Side-chain requirements for a nanobody against ribose-5-phosphate isomerase A

A surface rich in carboxylates and hydroxyls is already well served by water, and a binder must compensate for the hydration it displaces. The site considered here, on ribose-5-phosphate isomerase A from Nitrososphaerota, poses this problem: it is formed largely of loops, with aspartate, glutamate and serine residues interspersed among aliphatic side chains.

The target sequence is: MSKEEAIRNMGEKVAQNIKDGQLLGLGSGSAVASFVNALGKRIQDEKLEIHGIPTSMQVEIIAKSNGIILESSSLIPQIDIVVDGADQIDADFVMIKGGGGAHFREKIIIAAANESIIVADSSKYVEIITWPVPLEVSEFSRFFVEEKIKLMNGDPVLRTLNKGYPFFTQNGNLIIDAHFGEITNPKNLEQLLLNIPGIIANGIFSTKINKFFRANSDGTVDII

The starting binder, a nanobody of 120 residues, is: QVQLVESGGGLVQAGGSLRLSCAASGSNEKFHSMGWYRQAPGKQREVVATSFKSGKTKYADSVKGRFTISRDNDKNTVDLQMNNLKPEDTADYYCRAGSAEYGSYYYDYWGQGTQVTVSS

All structures and effects on binding described here come from computational prediction, and none is measured. Residues are numbered sequentially along each chain, without an antibody numbering scheme. Each variant is built on the best design so far, termed the incumbent, and is compared with it.

The first variant changes lysine 56 to arginine in the binder's CDR2. The lysine lies against target Asp20, forms a salt bridge with it, and donates a hydrogen bond to the backbone of target Lys47. The variant is predicted to bind far less strongly, and the starting design is kept. No reliable binding geometry emerges. Since the charge is conserved, the broader guanidinium group may be what fits poorly.

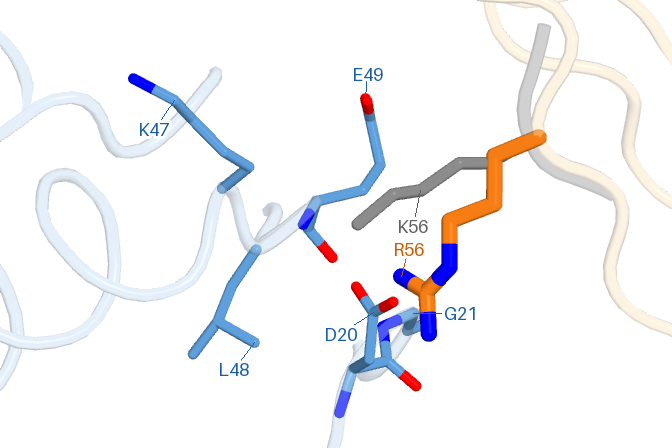
Lysine 56 to arginine, overlaid on the incumbent's pose near target Asp20, Lys47 and Glu49, with the old side chain in gray, the new in orange and target residues in blue. These views use one predicted model apiece and draw its polar contacts as dashes; the description keeps to bonds found in a majority of the models.

In CDR1, histidine 32 to lysine replaces a ring that rests on target Ile69. Relative to the incumbent, predicted binding is better, and the change is carried forward. Lys32 donates a hydrogen bond to the backbone of target Leu70, plausibly because its flexible chain can bring an amine to the carbonyl. The neighbouring contacts also rearrange. Binder Tyr37 leaves target Leu75 and Gln78 to bond with the backbone of target Ser74, binder Val47 and Thr50 settle against Gln78 and Leu75 respectively, and binder Arg45 loses its backbone bond to Gln78. The benefit may therefore be distributed across the interface.

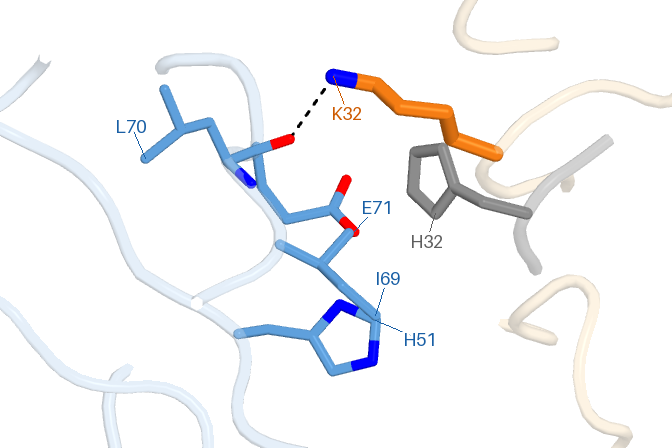
Histidine 32 to lysine, with target His51, Ile69, Leu70 and Glu71.

Lysine 56 to arginine is next examined on the Lys32 background, where Lys56 pairs with target Asp20 and lies against target Gly21 and Glu49. The prediction classes this variant as affinity-lowering, so lysine stays. The arginine keeps the Gly21 contact and forms salt bridges with both Asp20 and Glu49. These contacts do not explain the loss, but they show that an added ion pair need not improve a design.

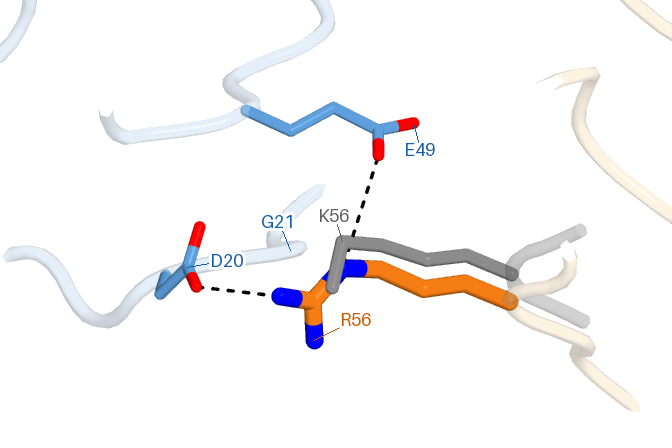
Lysine 56 to arginine, with target Asp20, Gly21 and Glu49.

Serine 33 to isoleucine enlarges a CDR1 residue that only grazes target Glu71 and Leu75. The computed verdict is strongly detrimental, and the serine is retained. The variant cannot be placed on the target with confidence. A branched hydrocarbon may crowd this position, or shield the Glu71 carboxylate from water without offering it a partner.

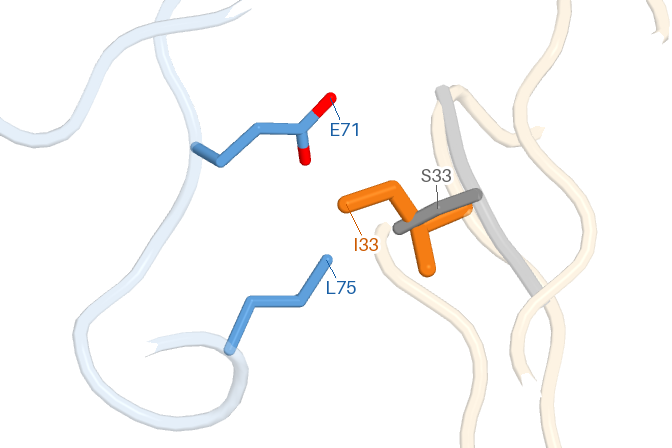
Serine 33 to isoleucine, overlaid on the incumbent's pose beside target Glu71 and Leu75.

Phenylalanine 52 to histidine alters a CDR2 ring that contacts target His51, Glu71 and Leu75. When it is introduced, the modelled complex is far weaker, and the incumbent stands. The binding geometry becomes uncertain. Histidine is aromatic but smaller and more polar, which suggests that a flat ring alone is insufficient here.

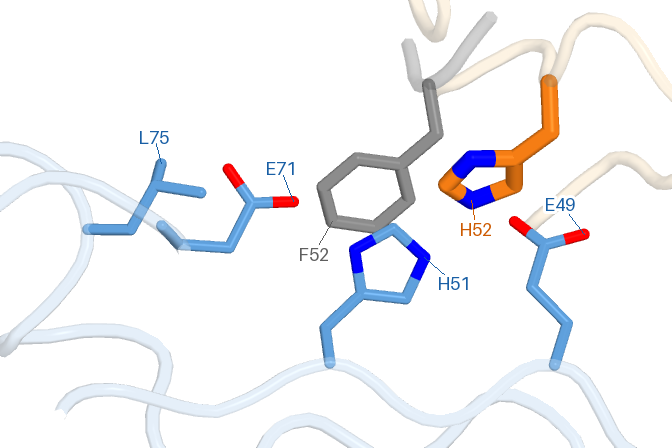
Phenylalanine 52 to histidine, with target Glu49, His51, Glu71 and Leu75.

In CDR3, aspartate 108 to threonine replaces a carboxylate that is hydrogen-bonded to target Ser72 and Ser74. This amounts to a large loss for predicted binding, and the aspartate is kept. No dependable pose is obtained. A shorter, neutral side chain with a single hydroxyl is probably unable to engage both serines as the carboxylate does.

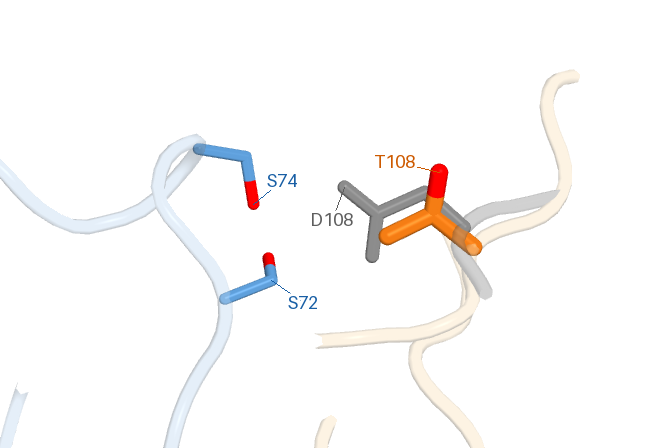
Aspartate 108 to threonine, overlaid on the incumbent's pose beside target Ser72 and Ser74.

Lysine 56 to aspartate reverses the charge of the binder residue that pairs with target Asp20 and touches Gly21 and Glu49. The variant is expected to bind less strongly and is set aside. Asp56 makes only a glancing contact with Gly21, and the salt bridge is gone. An acid is presumably ill suited to these acidic neighbours, although the arginine variants indicate that shape matters as well as charge.

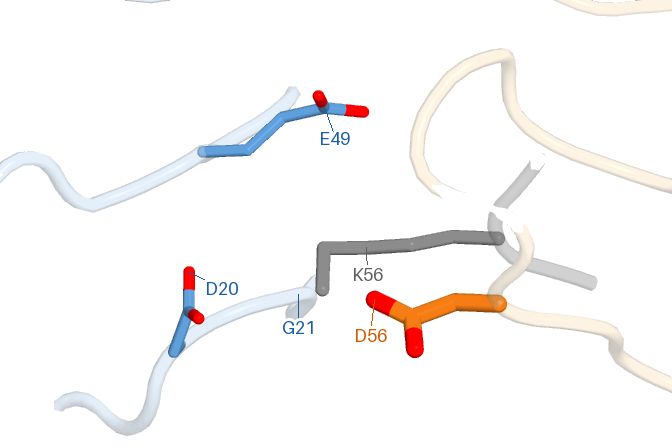
Lysine 56 to aspartate, with target Asp20, Gly21 and Glu49.

Phenylalanine 52 to leucine puts an aliphatic group where the binder's ring meets target His51, Glu71 and Leu75. Against the incumbent, the prediction is far worse, and phenylalanine remains. The variant finds no well-defined position on the target. Leucine preserves hydrophobicity, so the ring's reach or broad face is probably what it lacks.

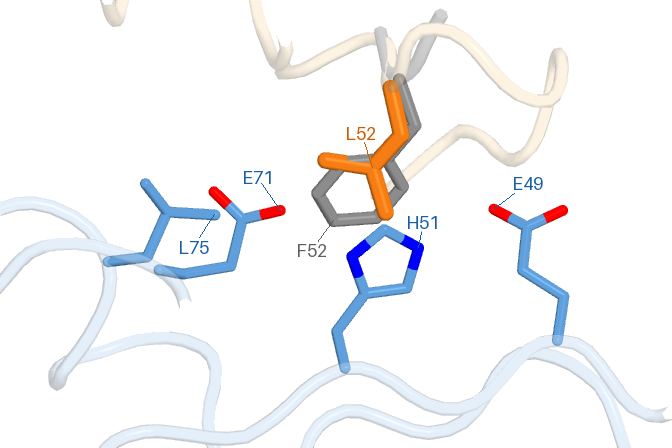
Phenylalanine 52 to leucine, overlaid on the incumbent's pose near target Glu49, His51, Glu71 and Leu75.

Alanine 100 to glycine removes a methyl group from a CDR3 residue with no persistent target contact. The calculation marks the change as affinity-enhancing, and Gly100 joins Lys32 in the incumbent. The glycine makes no persistent contact either, so direct interactions do not account for the gain. One possibility is that its greater backbone freedom lets the loop sit with less strain.

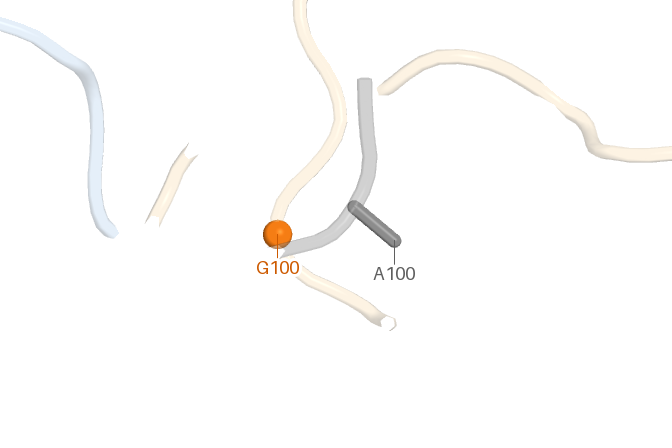
Alanine 100 to glycine, with no target residue near enough to be drawn.

Aspartate 108 to tyrosine introduces a phenol at the binder position that bonds to target Ser72 and Ser74. The modelled effect is severely detrimental, and the change is not adopted. The complex has no trustworthy geometry. Together with the threonine variant, this suggests that a hydroxyl cannot stand in for the carboxylate, and the ring's bulk may add a steric penalty.

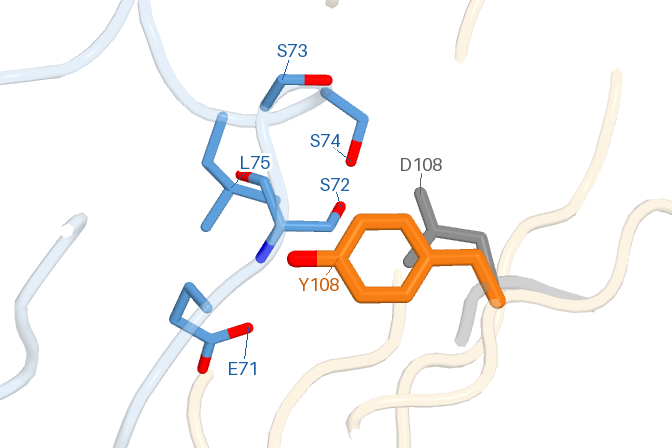
Aspartate 108 to tyrosine, overlaid on the incumbent's pose along target Glu71 to Leu75.

Phenylalanine 52 to methionine substitutes a flexible chain for the binder's ring, which in this incumbent rests on target His51 and Leu75. With methionine in place, the predicted complex is weaker, and the incumbent is unchanged. Met52 contacts target Glu49 and His51 in a shifted pose. Binder Ser33 loses a hydrogen bond to target Glu71, binder Tyr37 moves from target Ser74 to Leu75 and Gln78, and binder Arg45 regains its backbone bond to Gln78. Methionine seems able to supply nonpolar contact without the rigid shape that holds the incumbent's arrangement.

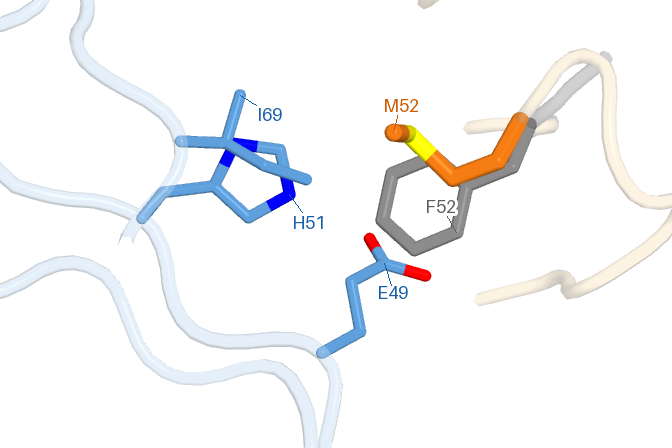
Phenylalanine 52 to methionine, with the earlier binder overlaid on the new pose near target Glu49, His51 and Ile69.

Phenylalanine 52 to glutamine exchanges the same ring, with its contacts to target His51 and Leu75, for an amide. The result reads as a large loss for computed binding, and phenylalanine is again kept. No convincing pose is found. Glutamine is both flexible and polar, consistent with the inference that this position needs a large, rigid, nonpolar surface.

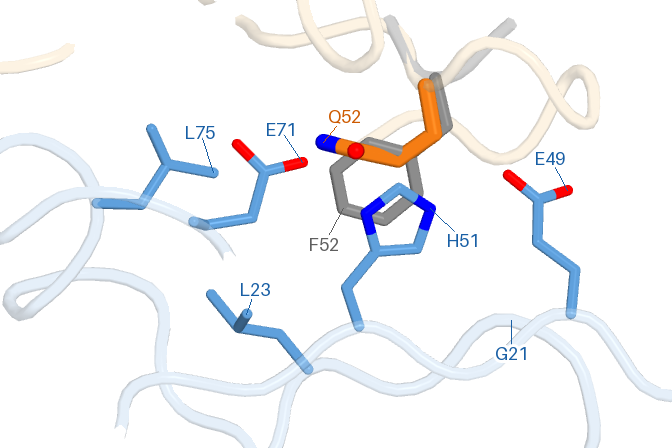
Phenylalanine 52 to glutamine, overlaid on the incumbent's pose among target residues including Glu49, His51, Glu71 and Leu75.

Further along CDR2, serine 54 to threonine adds a methyl group to a residue hydrogen-bonded to target Glu49. The variant is predicted to bind much less strongly and is not carried forward. Thr54 preserves the bond and also presses against Glu49, so the contacts offer no evident cause. Branching close to the backbone may disfavor the conformation this loop adopts.

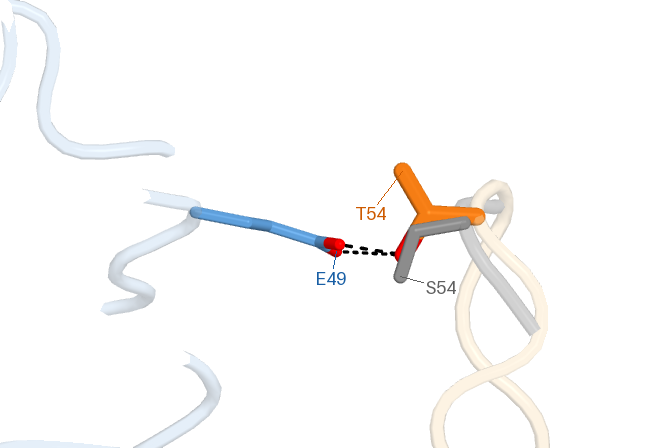
Serine 54 to threonine, with target Glu49.

Serine 54 to glycine instead removes the side chain from this partner of target Glu49. Compared with the incumbent, modelled binding is better, and Gly54 is adopted alongside Lys32 and Gly100. The hydrogen bond to Glu49 now runs through the backbone, and binder Lys58 gains a contact with target Leu23. The hydroxyl thus appears dispensable, and glycine may allow CDR2 to seat more comfortably.

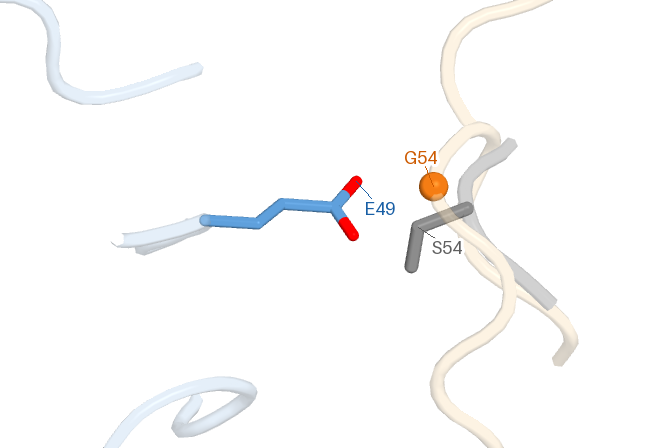
Serine 54 to glycine, with target Glu49.

Glycine 54 to tryptophan places an indole on the binder residue whose backbone bonds to target Glu49. The prediction classes it as strongly affinity-lowering, so glycine stays. Trp54 keeps the backbone bond and lies against Glu49, and binder Lys53 adds its own backbone bond to that residue, while binder Lys58 loses target Leu23. As with threonine, more contact with Glu49 accompanies a poorer result, suggesting that the fit of the loop matters more than the surface it buries locally.

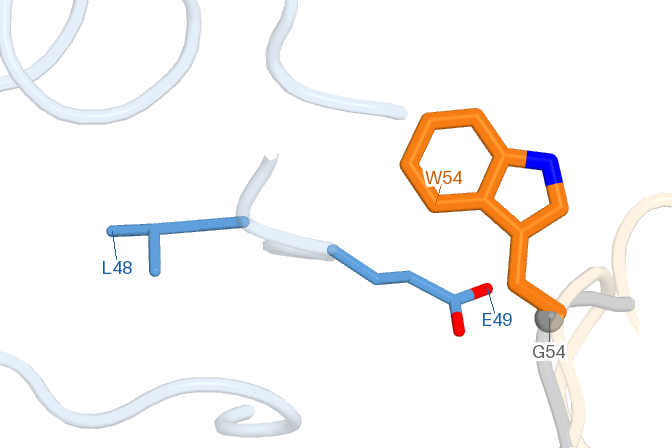
Glycine 54 to tryptophan, with target Leu48 and Glu49.

Asparagine 28 to isoleucine changes a CDR1 residue that has no sustained contact with the target. The computed verdict is highly detrimental, and asparagine is retained. Ile28 likewise makes no sustained contact, but binder Lys32 loses its bond to the backbone of target Leu70, and binder Lys58 parts from target Leu23. The effect is probably indirect, with asparagine helping to maintain the loop shape that presents Lys32.

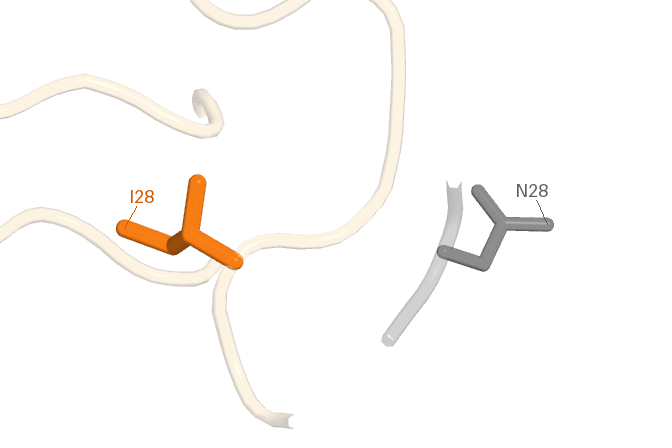
Asparagine 28 to isoleucine, with the earlier binder overlaid on the new pose and no target residue near enough to be drawn.

The best design of the series combines histidine 32 to lysine, serine 54 to glycine and alanine 100 to glycine. Its interface is modelled with confidence, and its predicted binding is far better than that of the starting design.

Its sequence is: QVQLVESGGGLVQAGGSLRLSCAASGSNEKFKSMGWYRQAPGKQREVVATSFKGGKTKYADSVKGRFTISRDNDKNTVDLQMNNLKPEDTADYYCRAGSGEYGSYYYDYWGQGTQVTVSS

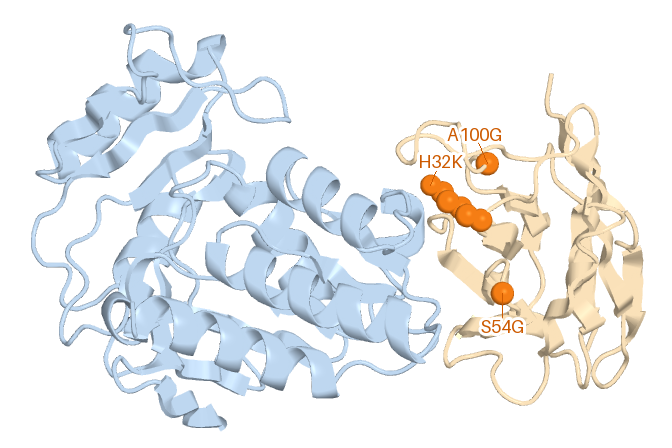
The whole final complex, with the target in pale blue, the binder in pale orange and the side chains that differ from the start as orange spheres.

Taken together, the predictions favor a binder that combines an aromatic contact with precisely placed polar groups. Position 52 is best served by phenylalanine against target His51, and position 108 by aspartate between target Ser72 and Ser74. Lysine is preferred at 32, where it reaches the backbone of target Leu70, and at 56, where it pairs with target Asp20. The small, polar Ser33 bonds to target Glu71. The modelled interface also pairs binder Tyr105 and Tyr106 with target Glu60, binder Lys58 with target Asp80, and binder Thr50 and Arg96 with target Leu75, although no variant tests these positions.

The predictions further favor glycine at 54 and 100 and asparagine at 28, probably for reasons of loop conformation. They argue against branched or bulky replacements at 28, 33, 54 and 108, against polar or aliphatic substitutes for Phe52, and against either arginine or aspartate at 56. At this site, neither chemical similarity nor an added contact is enough to preserve predicted binding, and the side chain must also suit the geometry of its position.